# Mutating a nanobody against a DsrE family protein

The target was a DsrE family protein from Nitrospiraceae, possibly a single domain of it: MARFVIAGSKGTDDPTMATLPFIASEAAHEQGHEVVLWLQAEAVVLAKKGMVDGIQGVGLPALKVLANTILSQGIPLWEC

The starting binder was a 125-residue nanobody (VHH): QVQLVESGGGSVQAGGSLRLSCAASGYTDSIKTMGWFRQAPGKEREGVAALTDWVDYTYYADSVKGRFTVSLDNAKNTVYLQMNSLKPEDTALYYCAATDKIETKPYRREVYDYWGQGTQVTVSA

The two are predicted to dock like this:
Amino acid sequence: MARFVIAGSKGTDDPTMATLPFIASEAAHEQGHEVVLWLQAEAVVLAKKGMVDGIQGVGLPALKVLANTILSQGIPLWEC
Amino acid sequence: QVQLVESGGGSVQAGGSLRLSCAASGYTDSIKTMGWFRQAPGKEREGVAALTDWVDYTYYADSVKGRFTVSLDNAKNTVYLQMNSLKPEDTALYYCAATDKIETKPYRREVYDYWGQGTQVTVSA
Repeated sequence: MARFVIAGSKGTDDPTMATLPFIASEAAHEQGHEVVLWLQAEAVVLAKKGMVDGIQGVGLPALKVLANTILSQGIPLWEC
Repeated sequence: QVQLVESGGGSVQAGGSLRLSCAASGYTDSIKTMGWFRQAPGKEREGVAALTDWVDYTYYADSVKGRFTVSLDNAKNTVYLQMNSLKPEDTALYYCAATDKIETKPYRREVYDYWGQGTQVTVSA
């Protein structure tokens, strides 16, 4: 078991890079690691109501679904 | 700066239903998480249900899943708790709570900034 802080730095203008920190956070949590997802820089916009609703990177799950997973799994989310 | 006022409590026989309301006023635009808590005599205040409108996510304690539904009416700044199939063990003082943060563990009372005064629910056998 390890402890991770996974930082997101991209927002609505880069759907793939906005999504990857959420994917990594879920994957690390599933492996039994302690995880914090930290939204910084442009990613802070993702914490605003409605901002994740239309974000989907090519070949990735919709960000709204991953955000729901972060909540349901109890993965701490920090915003700068 | 945010005031929460609960209503809708009362007495009901087991198997009955009640709907609690929590009206929010003040600087409500910043609120991201709202929750319902309850406290029975001699027990700690425990999280019952919560929602965030950041995404469409709701939380329920295991003891109420399938029986209780939390919902939000944004136009009225009001959160509801629909309580069905009530049991005597649901008897408690019910509190509404709110915070301006996205909380992934919304059952923890320590994360909430604003609290209502509570409304009593009594379920008789």

Residues are numbered sequentially along each chain, not by an antibody scheme. The target's site comprised helical residues (F22, L46, A47, V52, K64, A67, N68 and I70 to S72), strand residues (L77 and E79) and loops (K48 to G50 and G74 to P76). The nanobody met it with CDR2 and CDR3, while its K32, in CDR1, formed a salt bridge with target E79.

All structures and binding changes here were computed, not measured. Each mutant was made from the best design so far, called the reference, and compared with it.

## 1. W to F at position 54

The binder's W54, in CDR2, lay against target A47, A67, L71 and L77 and hydrogen-bonded to the backbone of L46. With phenylalanine there, the binder was predicted to bind less strongly.

F54 kept A47, A67 and L71 and reached target V52, but lost L77 and the hydrogen bond. Binder V55 gained a contact, while T104 and K105 each lost one. The smaller ring, lacking tryptophan's NH donor, probably suited this pocket less well.

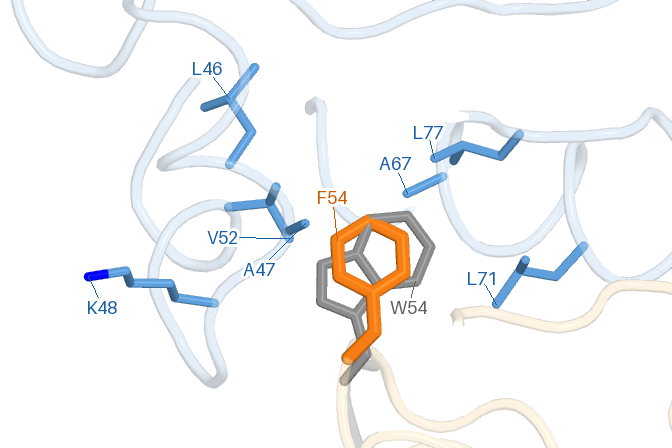
W to F at position 54 near target L46, A47, A67, L71 and L77, with the old side chain gray, the new one orange and target residues blue. In every panel, a dashed line is a polar contact in that particular model; only those that persist from model to model count as bonds in the text.

## 2. I to F at position 102

In CDR3, the binder's I102 rested on target A47. The modelled complex with phenylalanine was far weaker than the reference.

The mutant had no reliable placement on the target, so its contacts could not be read. A rigid ring may have been too bulky here.

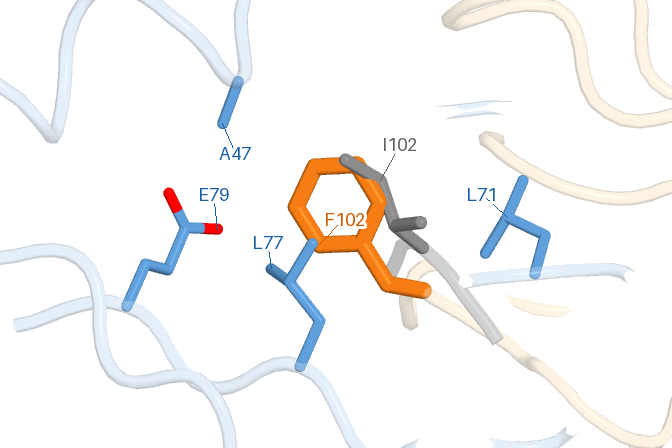
I to F at position 102, with target A47, L71, L77 and E79.

## 3. T to S at position 104

The binder's T104, in CDR3, touched target I70, L71, G74 and I75 and hydrogen-bonded to the I75 backbone. With serine, predicted affinity increased, and this mutant became the reference.

S104 made fewer packing contacts, keeping L71 and G74, but hydrogen-bonded to the backbones of both G74 and I75. Binder I102 also reached target L71. Removing the methyl group probably let the residue settle against the target's loop.

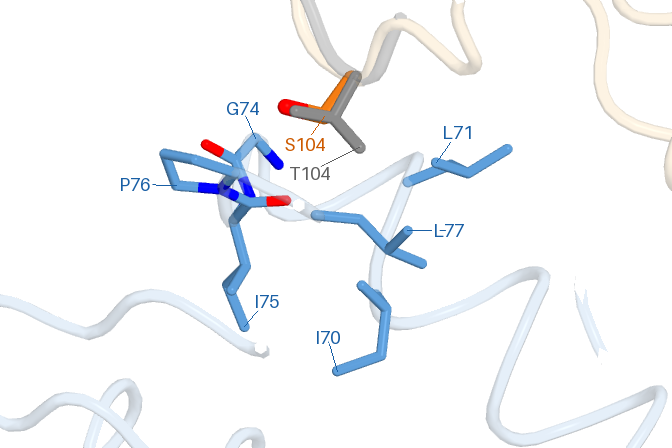
T to S at position 104, with target I70, L71, G74 and I75.

## 4. Y to R at position 57

The binder's Y57, in CDR2, lay on target L71 and S72. Bearing arginine, the binder was expected to hold the target less tightly.

R57 touched the same residues, so the contacts alone did not explain the loss. A flexible, charged chain may cover a leucine less well than a flat ring does.

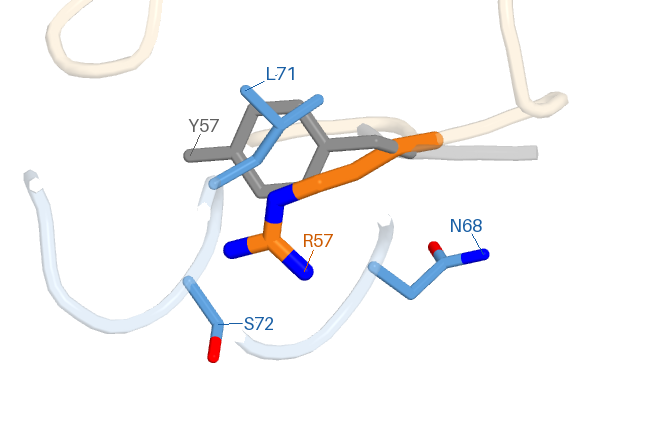
Y to R at position 57, with target N68, L71 and S72.

## 5. T to I at position 52

The binder's T52, in CDR2, only grazed target L71. The complex with isoleucine was predicted to be tighter, and the mutation joined S104 in the reference.

I52 packed against L71. Binder V55 gained target K64, while I102 let go of L71. Isoleucine keeps threonine's branch at the beta carbon, and probably added nonpolar reach without disturbing the local shape.

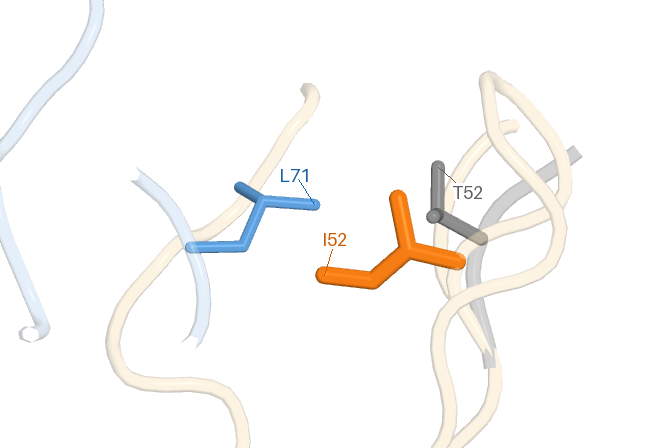
T to I at position 52, with target L71.

## 6. V to H at position 55

The binder's V55, in CDR2, contacted target K64 and N68. With histidine, computed affinity fell.

H55 touched target V52, A67, N68 and L71 and hydrogen-bonded to the N68 backbone. Binder K32 and W54 gained backbone hydrogen bonds too, but D56 lost its salt bridge with target K64. The contacts gave no clear explanation: a richer set did not mean a better design.

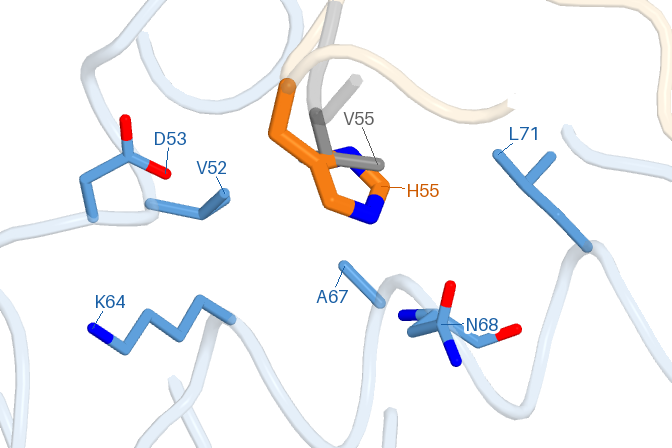
V to H at position 55, with target V52, K64, A67, N68 and L71.

## 7. I to L at position 52

The binder's I52 packed against target L71. Bearing its isomer leucine, the binder was predicted to bind far less strongly.

L52 still touched L71, but its neighbors shifted. Binder W54 lost target A67, L71 and its hydrogen bond to L46, now merely packing against that residue. Binder K32 touched target A47, and binder D56 came near the like charge of the target's D53. Moving the branch outward apparently dislodged the tryptophan.

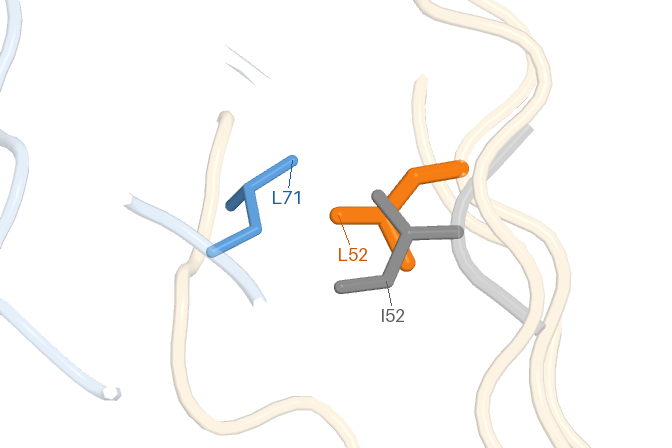
I to L at position 52, with target L71.

## 8. S to T at position 104

The binder's S104 touched target L71 and G74 and hydrogen-bonded to the G74 and I75 backbones. With threonine restored, the modelled complex was far looser than the reference.

No dependable binding arrangement emerged, although the starting design had accommodated threonine. The only difference from that design was I52, so the two residues may have crowded each other around target L71.

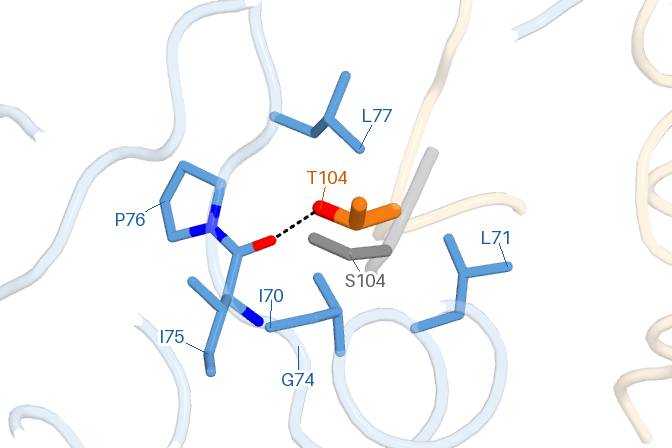
S to T at position 104, with target I70, L71, G74 and I75.

## 9. Y to F at position 57

The binder's Y57 still covered target L71 and S72. With phenylalanine, predicted affinity stayed about the same, and the reference kept tyrosine.

F57 made the same contacts. Together with the arginine mutant, this suggested that the ring mattered and its hydroxyl did not.

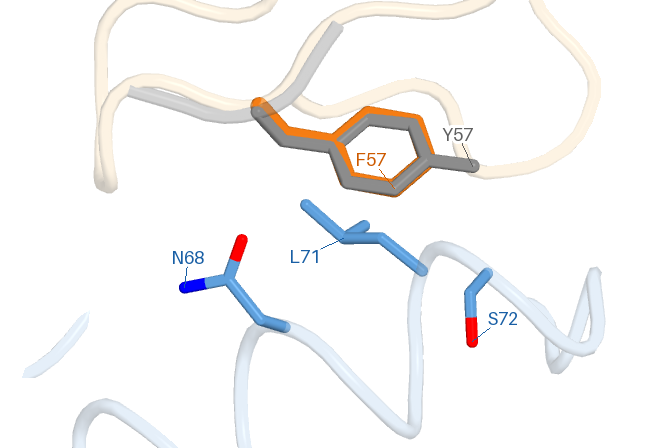
Y to F at position 57, with target N68, L71 and S72.

## 10. K to Y at position 105

The binder's K105, in CDR3, rested on target G74. Carrying tyrosine instead, the binder was expected to bind more weakly.

Y105 touched G74 and P76 and hydrogen-bonded to the G74 backbone, while binder S104 lost its own bond to G74. The tyrosine may have displaced a more useful interaction.

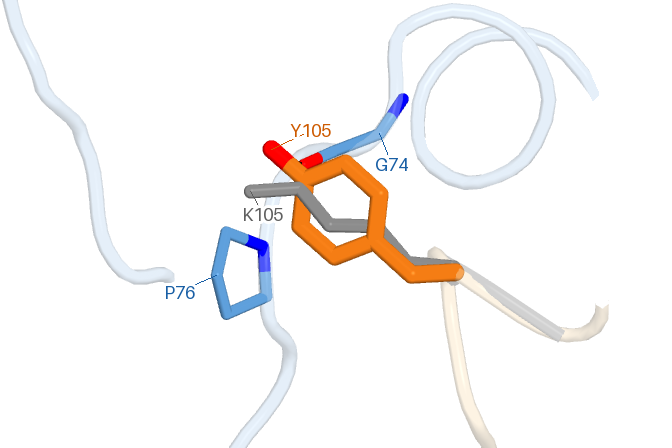
K to Y at position 105, with target G74 and P76.

## 11. W to L at position 54

The binder's W54 spanned target A47, A67, L71 and L77 and bonded to the L46 backbone. The complex with leucine was predicted to be far weaker.

The mutant could not be placed with confidence. Leucine is hydrophobic, but probably lacked the breadth that even phenylalanine had partly supplied.

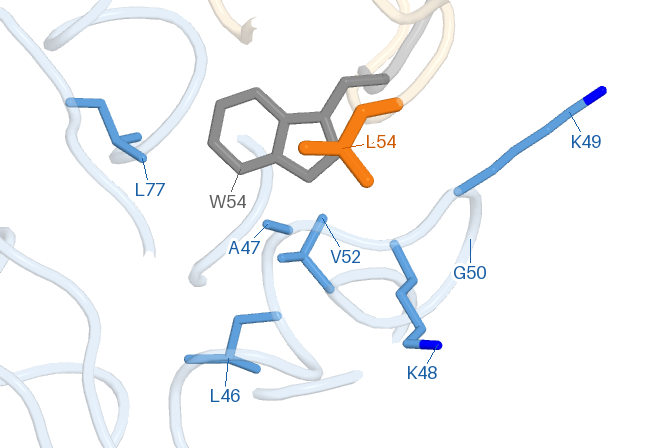
W to L at position 54, with target L46, A47, V52 and L77.

## 12. I to P at position 52

In the reference, binder I52 leaned on target L71. With proline, computed affinity dropped sharply.

No trustworthy complex was obtained. Proline removes a backbone NH and restricts the chain, which may have distorted the approach to W54. Of the residues tried here, only the beta-branched ones were tolerated.

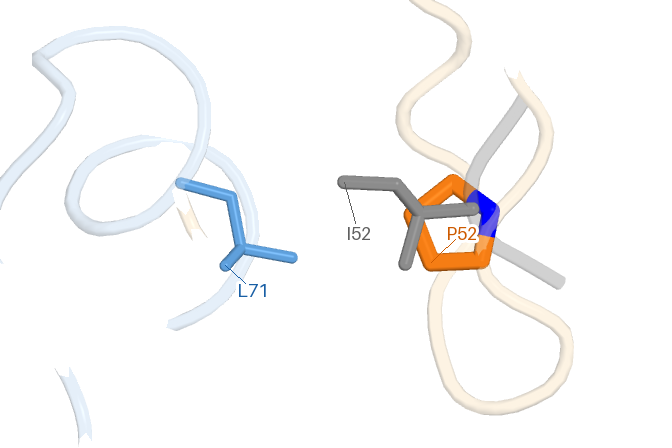
I to P at position 52, with target L71.

## 13. D to W at position 56

The binder's D56, in CDR2, formed a salt bridge with target K64. Bearing tryptophan, the binder was predicted to bind less strongly.

W56 lost the bridge and only brushed target N68. Either the missing charge or the added bulk could have been responsible, and this mutant alone could not separate them.

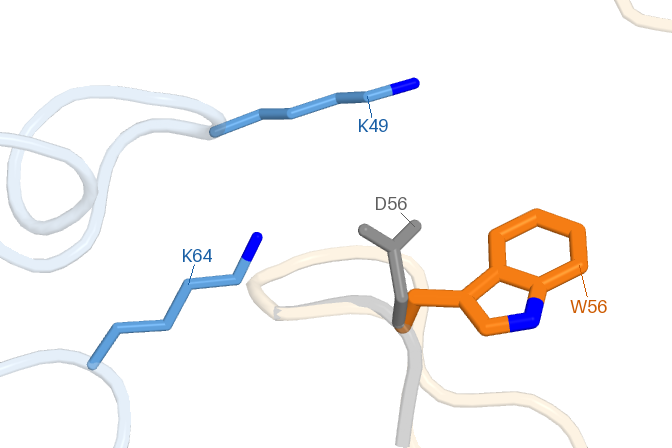
D to W at position 56, with target K49 and K64.

## 14. D to S at position 56

The same binder aspartate, paired with target K64, was changed to serine. The modelled complex was about as tight as the reference, which kept D56.

S56 made no lasting target contact. The salt bridge therefore seemed dispensable, as exposed ones often are, and bulk became the likelier cause of tryptophan's penalty.

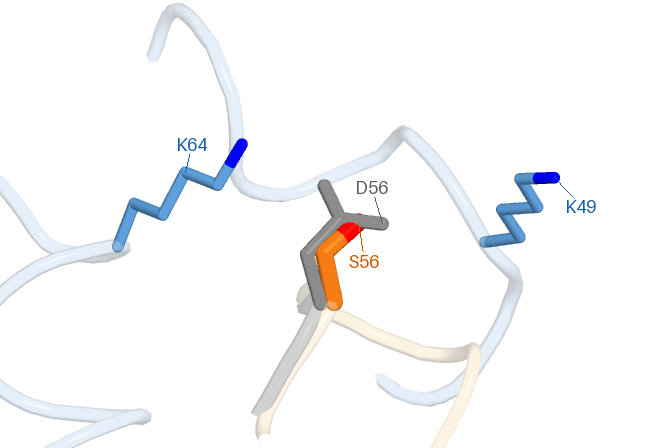
D to S at position 56, with target K49 and K64.

## 15. W to I at position 54

The binder's W54 sat among target A47, A67, L71 and L77, bonded to the L46 backbone. With isoleucine, expected affinity fell steeply.

As with leucine, no reliable placement emerged. The pocket appeared to need a broad aromatic ring rather than just a nonpolar side chain.

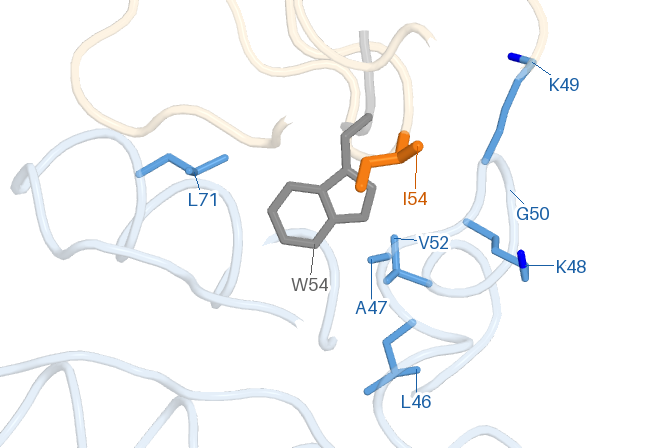
W to I at position 54, with target L46, A47, V52 and L71.

## 16. T to P at position 58

The binder's T58, in CDR2, had no persistent contact with the target. Bearing proline, the binder was predicted to bind more strongly, and this mutant became the reference.

P58 stayed clear of the target too. Binder V55 lost target K64 and N68, and D56 lost its bridge to K64, so these changes did not account for the gain. Proline may have stiffened CDR2 in a favorable shape.

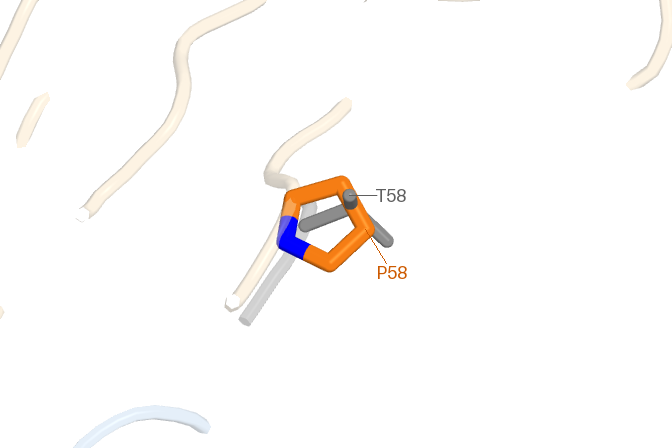
T to P at position 58, with no target residue close enough to be drawn.

## 17. S to G at position 104

The binder's S104 contacted target L71 and G74 and bonded to the G74 and I75 backbones. The complex with glycine was predicted to be far looser.

G104 only skimmed L71, G74 and I75, and both hydrogen bonds were gone. With threonine also inferior, this position seemed to need a hydroxyl on the smallest possible side chain.

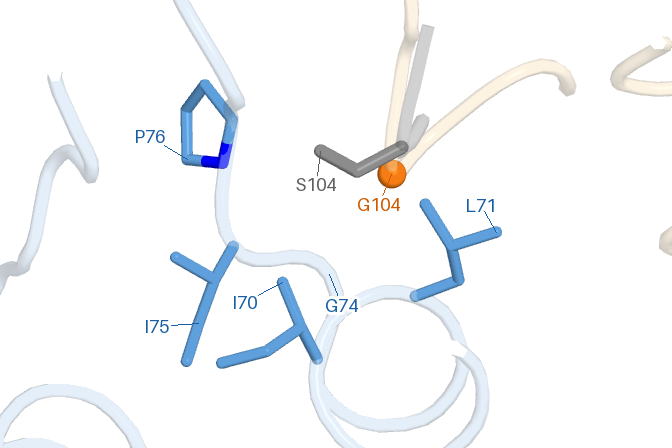
S to G at position 104, with target I70, L71, G74 and I75.

## The best design and what the target wants

The best design carried T to I at position 52, T to P at position 58 and T to S at position 104: QVQLVESGGGSVQAGGSLRLSCAASGYTDSIKTMGWFRQAPGKEREGVAALIDWVDYPYYADSVKGRFTVSLDNAKNTVYLQMNSLKPEDTALYYCAATDKIESKPYRREVYDYWGQGTQVTVSA

Its interface was confidently modelled, and its predicted binding was far better than at the start. Binder W54 now also touched target F22, I102 reached target L77, and D56 paired with target K49.

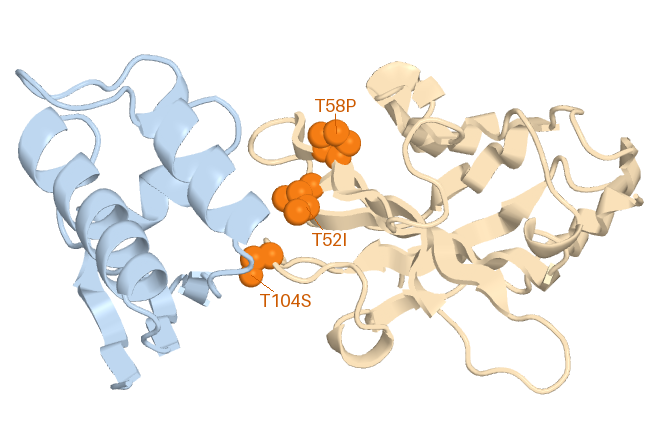
The whole final complex, with the target pale blue, the binder pale orange and the side chains that differ from the start as orange spheres.

The predictions favor a binder built around W54, which covers target F22, A47, A67, L71 and L77 and hydrogen-bonds to the L46 backbone. Around target L71, they favor beta-branched isoleucine at binder position 52, tyrosine or phenylalanine at 57, and serine at 104 to engage the G74 and I75 backbones. Proline helps at 58, apparently indirectly, and position 56 accepts aspartate or serine. The binder's K32 and D53 formed salt bridges with target E79 and K49 in both the first and best designs, but neither was mutated.

The predictions argue against shrinking W54, leucine or proline at 52, arginine at 57, threonine or glycine at 104, and bulky rings at 55, 56, 102 and 105. Overall, they favor a precise fit around L71 and the neighboring backbone over simply adding contacts.